# Reading a minibinder interface on a DinB-like protein

The target was a DinB-like domain-containing protein from *Staphylococcus saprophyticus*. The covered surface combined largely hydrophobic helix faces with a loop rich in asparagine, and the 63-residue binder laid two helices across it.

Target sequence: MIKEQFKDSYKLLKKHLKDINESEATFQPDIANNNIKWQLGHLILLNDFLVFETINGDNALKQPVTKYFLWGTSPLNFDGNEPSFEELKLLLDEQFDRIFNNLEEQLKKIEVKQ

Starting binder: MILFLISLAFYIVVKYIELVLKLKKSGKNGESQEEIEETQKAFKKLDKEMEFVSKEAEKRKKQ

Predicted starting complex, target first:
Amino acid sequence: MIKEQFKDSYKLLKKHLKDINESEATFQPDIANNNIKWQLGHLILLNDFLVFETINGDNALKQPVTKYFLWGTSPLNFDGNEPSFEELKLLLDEQFDRIFNNLEEQLKKIEVKQ
Amino acid sequence: MILFLISLAFYIVVKYIELVLKLKKSGKNGESQEEIEETQKAFKKLDKEMEFVSKEAEKRKKQ
Repeated sequence: MIKEQFKDSYKLLKKHLKDINESEATFQPDIANNNIKWQLGHLILLNDFLVFETINGDNALKQPVTKYFLWGTSPLNFDGNEPSFEELKLLLDEQFDRIFNNLEEQLKKIEVKQ
Repeated sequence: MILFLISLAFYIVVKYIELVLKLKKSGKNGESQEEIEETQKAFKKLDKEMEFVSKEAEKRKKQ
């Protein structure tokens, strides 16, 4: 149920990401404060912060994701050394697998305690 | 709560992608001023929702 919702959310995002190229990912509409690439990097960072102690992962913190995607940053901070959109998609997949595979054990630990 | 915040963040990014692609498709075909303003409000709403998730993630600090 909760695990299925997480999986469904991931599948939906993957479906939307599938046909987006680097040019589209880095396009910033005039009325937007960032772009799709930044949003994906920020998502990866947020997920790592939210689950880090639970999963004990070394995901986004091993990559220069915090430099480019932390709250308070924007695509204006991109200098050519940031991960590519394709690298971010790979990082998301690795992150999902890590979270999903550990989720049942971690949820049991949290929920059974009460 | 963690899984809810993660799912919300995924949803926010999905909606963000939909808005950007909508603008790219629709912005050339005579969008009304009302439609532009609605899209602008949608971006502002998504930014606020992501900020909420970001603040909750920040509160979950490393020990």

All structures and outcomes here are model predictions, and none was checked by experiment. Each variant was compared with the baseline, the best design up to that point. Swaps and unlabelled residues belong to the binder; target residues are marked as such.

## 1. Ile6→Leu + Thr39→Met

This pair made no appreciable predicted difference. On the first helix, Leu6 kept isoleucine's contacts with target Phe6 and Asn47 and added target Leu50 and Val51. On the second, Met39 only grazed target Ile31, against which threonine had rested. The starting design remained the baseline.

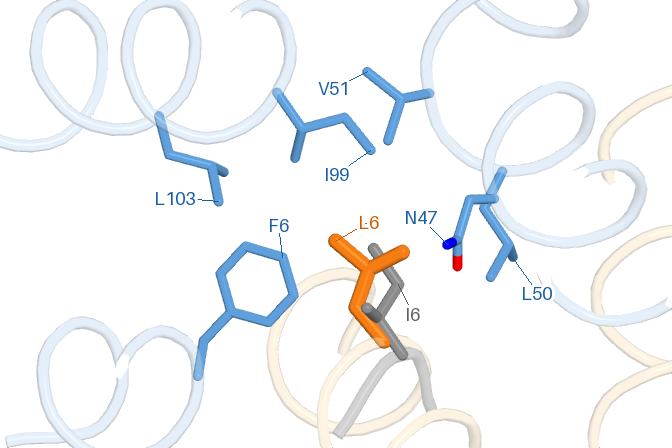
Ile6→Leu near target Phe6, Asn47, Leu50 and Val51, with the old side chain gray, the new one orange and target residues blue. Throughout, dashed lines are the polar contacts of just the one model drawn; only those that persist from model to model count as bonds in the text.

## 2. Ser7→Phe + Leu23→Tyr + Ser54→Glu

The result was a predicted gain, and this variant became the baseline. Phe7 settled against target Gln5 and Phe6, which serine had hardly reached. Tyr23 retained target Pro29 and Ile31, added target Phe27 and hydrogen-bonded to target Asp30. Glu54 preserved a hydrogen bond to target His42 while reaching target Trp71. Each larger side chain plausibly filled spare room, but their contributions could not be separated.

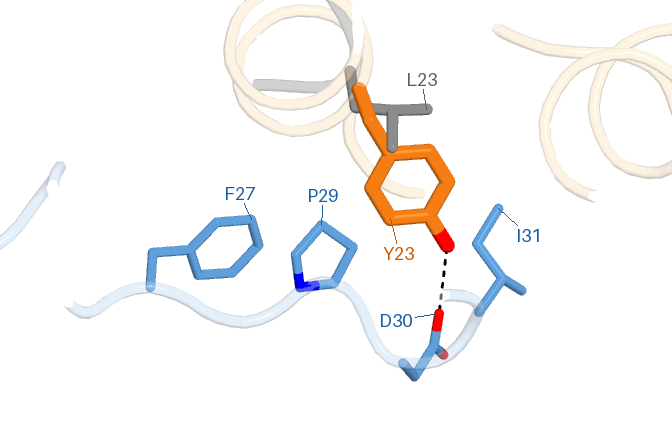
Leu23→Tyr beside target Phe27, Pro29, Asp30 and Ile31.

## 3. Leu21→Gln + Phe43→His

A predicted loss followed, and both swaps were dropped. Leu21 had lain against target Ile20 and Ile36, whereas glutamine merely brushed the former. His43 kept target Ile31 and Ala32 but lost target Pro29. Both swaps put polar groups beside nonpolar surface, a possible cause.

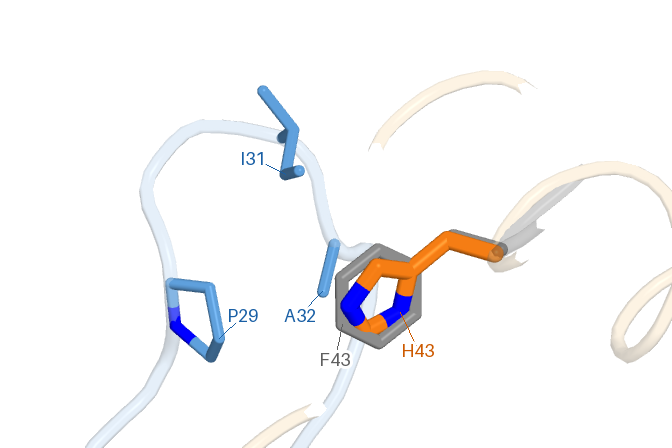
Phe43→His beside target Pro29, Ile31 and Ala32.

## 4. Glu18→Gln + Ala57→Leu + Lys61→Glu

The prediction stayed level, so the baseline stood. Gln18 hydrogen-bonded to target His16 as glutamate had, suggesting that the charge was dispensable. Leu57 extended alanine's contacts to target Leu46 and Trp71, while Glu61, just past the second helix, largely let go of target Phe49.

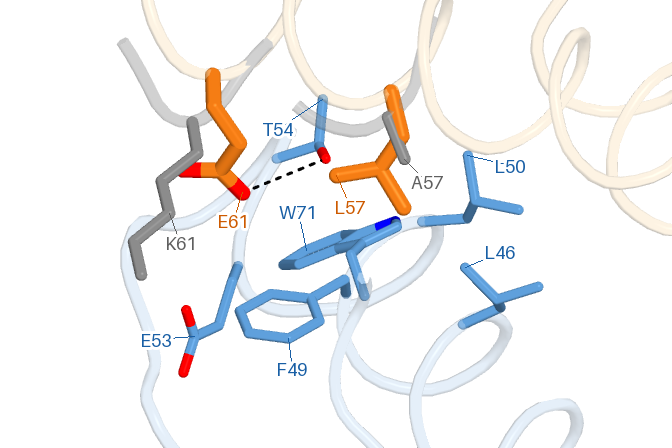
Ala57→Leu and Lys61→Glu near target Leu46, Phe49, Leu50 and Trp71.

## 5. Leu3→Met + Thr39→Ile

Neither a predicted gain nor a loss emerged, and neither swap was kept. Met3 exchanged target Ile110 for target Ile2 and Phe6 while retaining target Leu107. Ile39 touched target Ile31 as threonine had.

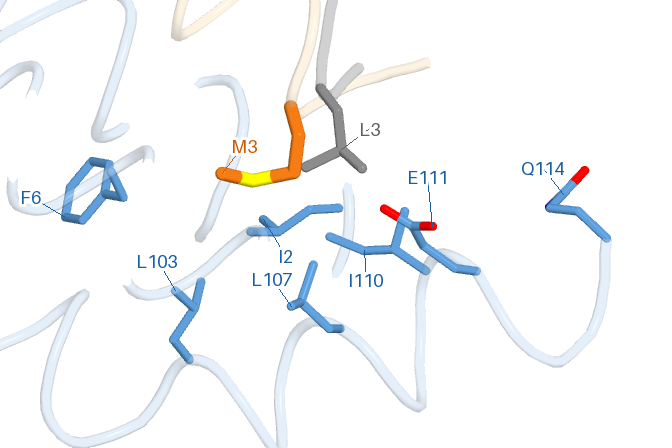
Leu3→Met among target Ile2, Phe6, Leu107 and Ile110.

## 6. Ile17→Arg + Ala57→Ile

The model rated this variant alongside the baseline, which stayed. Arg17 traded target Leu17 for target Ile20 and hydrogen-bonded to the backbone of target His16, but neighboring Glu18 lost its bond to that histidine. Ile57 added target Leu46. The new and lost contacts may have offset each other.

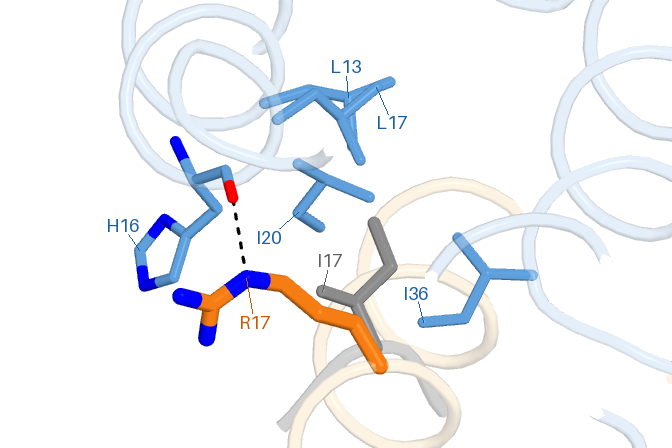
Ile17→Arg near target His16, Leu17, Ile20 and Ile36.

## 7. Lys24→Arg + Gly27→Glu + Gln40→Lys

These swaps left the prediction about the same and were set aside. Arg24 and Lys40 kept their predecessors' partners, target Phe27 and Ile31 respectively. Glu27 brought a negative charge near target Asp30, where glycine had made no lasting contact, and Tyr23 lost its bond to that aspartate. The expected penalty did not appear.

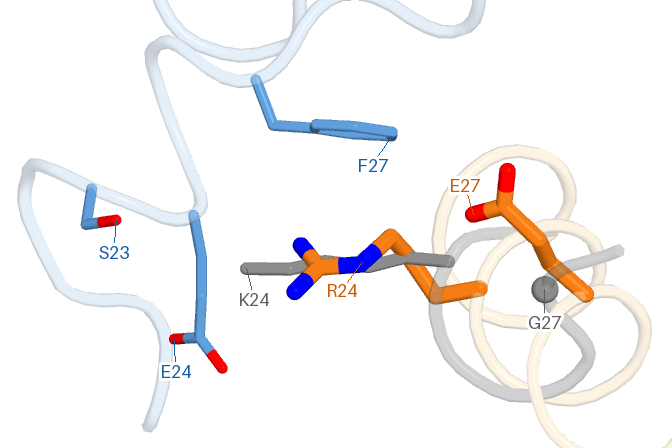
Lys24→Arg and Gly27→Glu, with target Ser23, Glu24 and Phe27.

## 8. Ile17→Val + Phe43→Met + Glu54→Gln + Lys61→Arg

No predicted change of note resulted, and the baseline held. The shorter Val17 gave up target His16 and Leu17, keeping only target Ile36. Met43 lost target Pro29, so that contact alone seemed an insufficient explanation for variant 3. Gln54 preserved the bond to target His42, and Arg61 added a salt bridge to target Glu53.

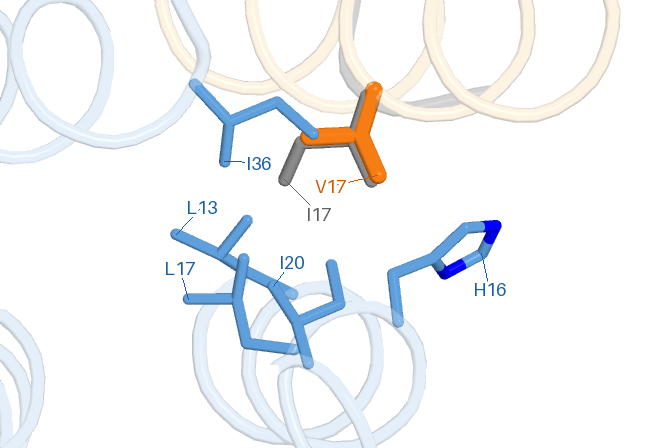
Ile17→Val near target His16, Leu17 and Ile36.

## 9. Ala9→Leu + Tyr16→Asn + Arg60→Tyr

The predicted outcome was a tie, leaving the baseline in place. Tyr16 had hydrogen-bonded to target Asn34 and lain against target Asn35 and Gln39; asparagine retained only the last. Leu9 and Tyr60 turned glancing contacts into packing, Leu9 against target Leu43 and Leu46 and Tyr60 against target Thr54, perhaps compensating.

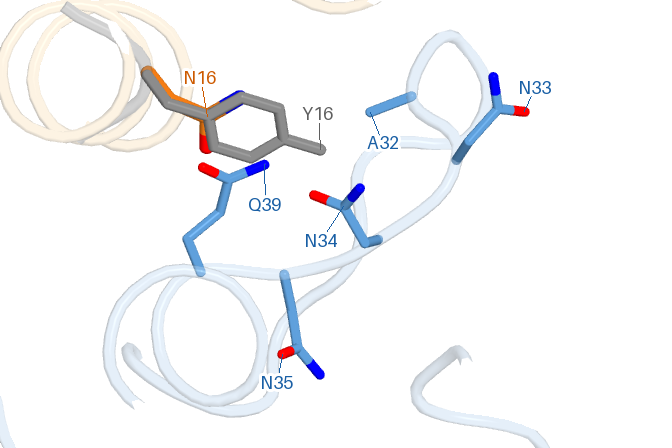
Tyr16→Asn beside target Asn34, Asn35 and Gln39.

## 10. Lys24→Arg + Lys61→Ala

This combination was neutral in the prediction and was not adopted. Arg24 still touched target Phe27, and now also formed a hydrogen bond to target Ser23 and a salt bridge to target Glu24. Ala61 maintained contact with target Phe49. Exposed polar pairs often yield little because water competes for both partners.

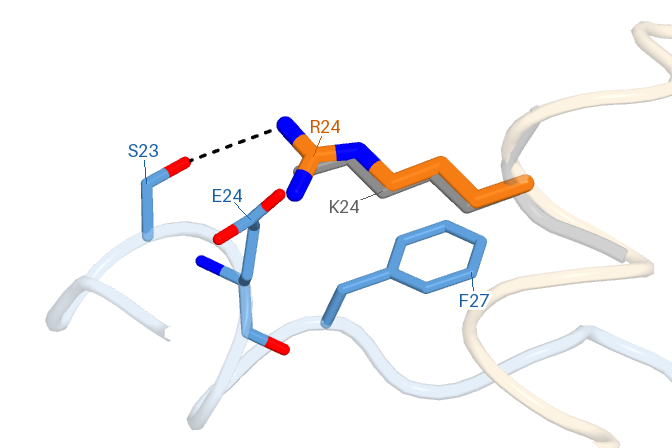
Lys24→Arg beside target Ser23, Glu24 and Phe27.

## 11. Val13→Ile + Tyr16→Met + Phe43→Leu + Arg60→Thr

Together these produced a predicted loss and were discarded. Ile13 added target Leu13 and Leu40 to valine's partners, target Gln39 and Leu43. Met16 lost the bonds to target Asn34, Leu43 lost target Pro29, and Thr60 remained marginal. Similar contact losses had been tolerated in variants 8 and 9, so crowding at position 13 was one possible explanation.

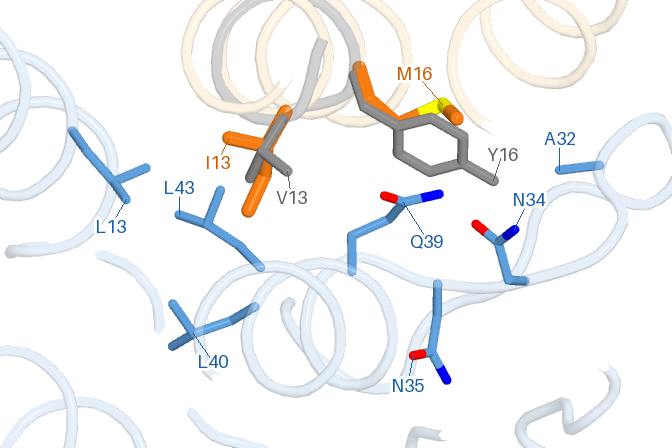
Tyr16→Met and Val13→Ile near target Leu13, Asn34, Gln39, Leu40 and Leu43.

## 12. Phe7→Trp + Ala9→Glu + Arg60→Ala

The prediction hardly moved, nor did the baseline. Trp7 left target Gln5 and Phe6 and only skimmed target Ser9, showing that a larger ring need not pack better. Glu9 found a hydrogen bond to target Asn47, while Ala60, like arginine, contributed little contact.

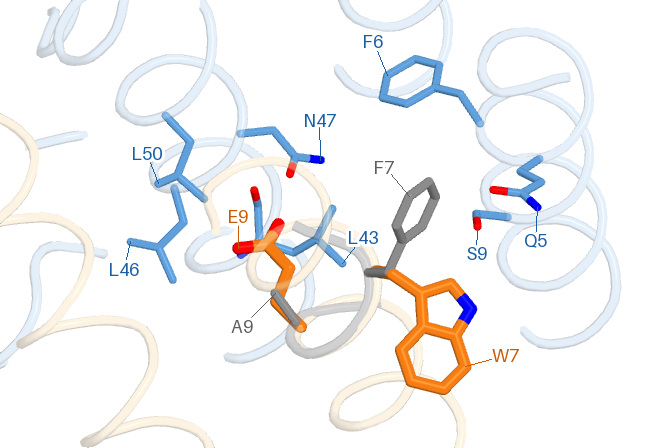
Ala9→Glu and Phe7→Trp near target Gln5, Phe6, Ser9 and Asn47.

## 13. Ile6→Leu + Val13→Tyr + Ile17→Val

The model returned a predicted loss, so the baseline stayed. Leu6 shifted from target Phe6 toward target Asn47 and Val51, and Val17 again kept only target Ile36. Tyr13 spread onto target Leu13, Leu17 and Leu40 and hydrogen-bonded to the backbone of target Ile36. Since Leu6 and Val17 had each appeared in neutral variants, excess bulk at position 13 was the likeliest suspect.

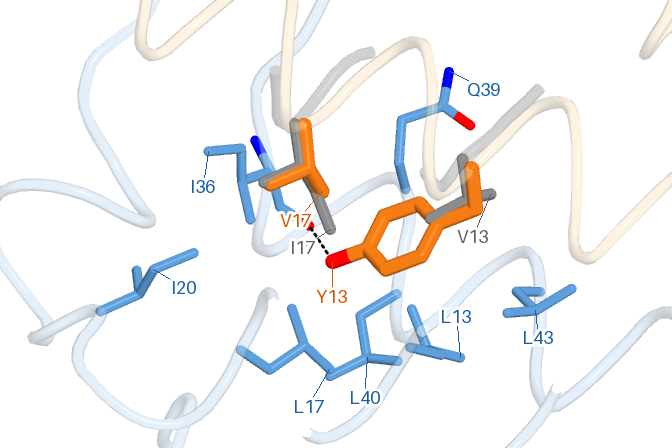
Val13→Tyr and Ile17→Val among target Leu13, Leu17, Ile36, Leu40 and Leu43.

## 14. Leu3→Met + Ile6→Val

This pair brought a predicted gain and was carried forward as the baseline. Met3 moved from leucine's partners, target Leu107 and Ile110, to target Ile2, Phe6 and Leu103. Val6 kept target Phe6 and Leu50, and Phe7 gained target Ile2. Met3 had brought no gain in variant 5, so the smaller valine may have helped this end of the helix settle, although it was never tried alone.

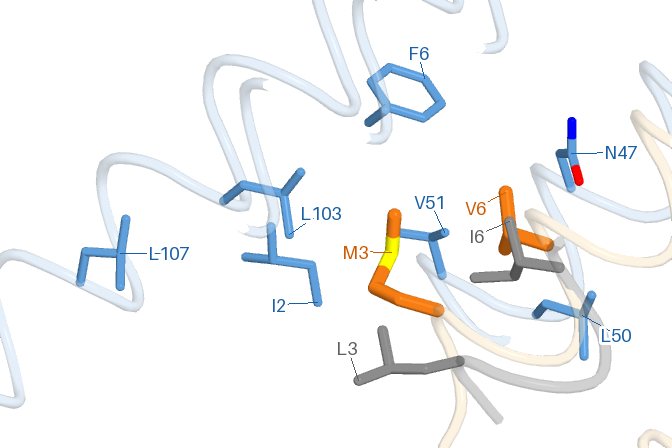
Leu3→Met and Ile6→Val near target Ile2, Phe6, Leu50 and Leu103.

## 15. Tyr16→Phe + Lys61→Ala

The variant drew level with the new baseline in the prediction and was not kept. Without a hydroxyl, Phe16 lost the hydrogen bonds to target Asn34, but its ring stayed against the loop and added target Ala32 and Ile36. Ala61 still touched target Phe49. Packing apparently could substitute for those bonds.

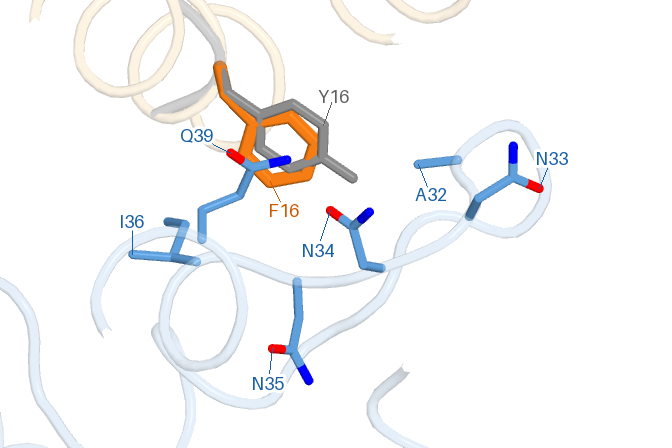
Tyr16→Phe beside target Ala32, Asn34, Asn35, Ile36 and Gln39.

## 16. Phe10→Ser + Val14→Ile + Val20→Asp + Glu58→Gln

A predicted gain made this variant the baseline. Ser10 replaced phenylalanine's packing against target Phe6, Ser9, Leu13 and Leu43 with a hydrogen bond to target Ser9. Ile14 retained target Leu12, Leu13 and His16. Asp20 kept target Pro29 and Ile36, but lost target Phe27 and sat near the like-charged target Glu24. Gln58 rested on target Trp71 in place of a hydrogen bond.

These contacts did not readily explain the gain. Removing the ring may have let the helix seat better, since Met3 newly reached target Ile99 and Tyr16 bonded to the backbone of target Asn35.

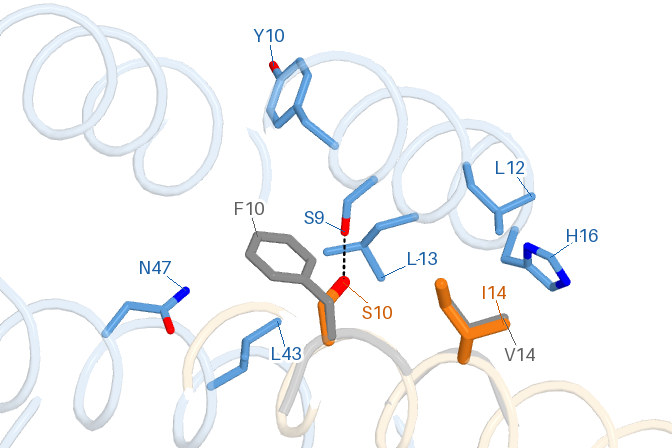
Phe10→Ser and Val14→Ile near target Ser9, Leu12, Leu13, His16 and Leu43.

## 17. Ser10→Phe + Tyr16→Phe + Leu21→Ala + Gln40→Lys

These four swaps gave a predicted loss and were left behind. The restored Phe10 packed against target Leu13 and Leu43 but lost the bond to target Ser9. Phe16 gave up its loop hydrogen bonds, Ala21 no longer reached target Glu24 or Ile36, and Lys40 kept target Ile31. Because Phe16 and Lys40 had been tolerated earlier, positions 10 and 21 seemed the more probable causes.

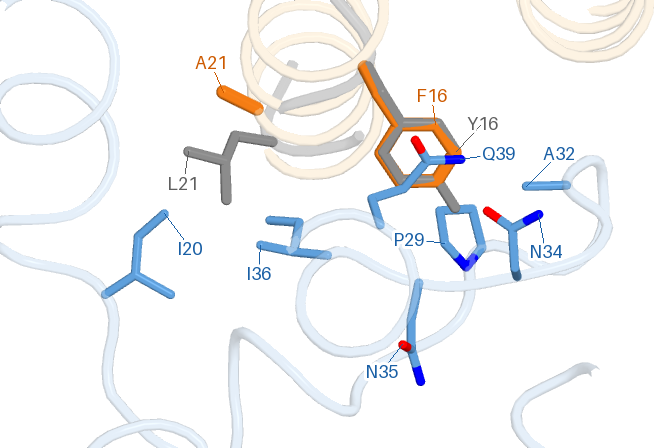
Tyr16→Phe and Leu21→Ala near target Asn34, Asn35, Ile36 and Gln39.

## 18. Ile2→Leu + Asp20→Ile + Ile36→Phe + Met50→Tyr

The outcome was a large predicted loss, and the baseline was retained. Leu2 lost target Val51, Ile20 added target Phe27 and Asn35, and Phe36, like isoleucine, scarcely met target Ile31. Tyr50 kept target His42 and Leu46 and hydrogen-bonded to the backbone of target Gln39 and Leu43. Its rigid ring might have disturbed the fit, as Tyr16 also lost contacts, but no single swap could be blamed.

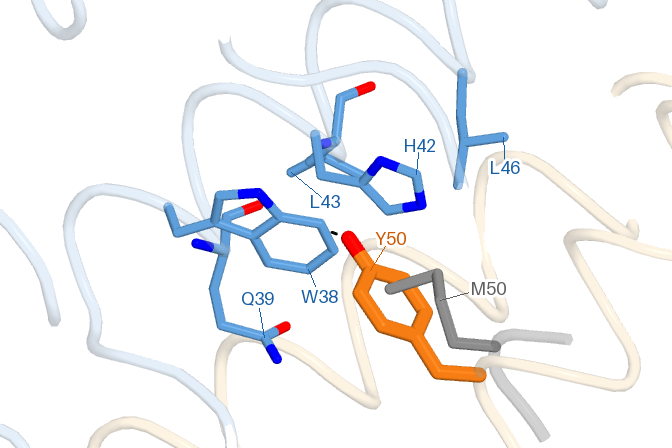
Met50→Tyr beside target Gln39, His42, Leu43 and Leu46.

## What the predictions favor

Variant 16 was the best overall, combining the swaps of variants 2, 14 and 16. It represented a large predicted gain over the start, with a confidently modelled interface.

Final binder: MIMFLVFLASYIVIKYIELDLKYKKSGKNGESQEEIEETQKAFKKLDKEMEFVEKEAQKRKKQ

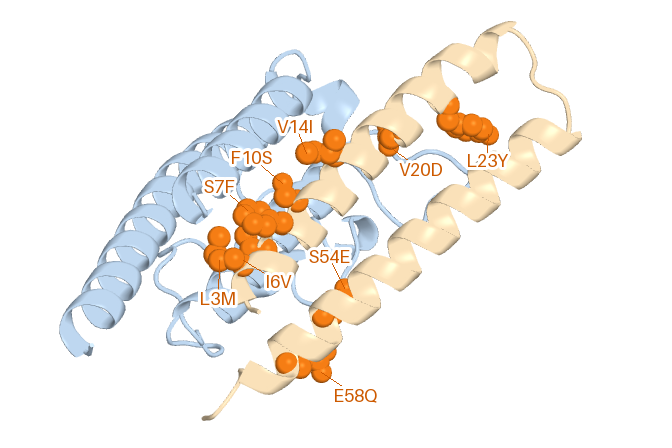
The final complex, with the target pale blue, the binder pale orange and side chains that differ from the start shown as orange spheres.

Because swaps came in groups, these preferences remain inferences. The predictions favored hydrophobic side chains at positions 2, 3, 6 and 7 against target Ile2, Phe6, Leu50 and Leu103, followed by a small polar Ser10, a compact Val13 and aliphatic residues at 14 and 21. Aromatic Tyr16, Tyr23 and Phe43 covered the target's loop from Pro29 to Asn35, with Asp47 bonding to target Asn33. On the second helix, flexible Met50 and a hydrogen-bonding residue at 54 suited target His42.

Positions 24, 39, 57, 60 and 61 accepted several side chains without predicted benefit. The changes to avoid were those seen only in predicted losses, notably enlarging Val13, replacing Leu21 with a polar or tiny residue, and the combination containing Tyr50 and Ile20. Extra contacts alone were a poor guide to what the model preferred.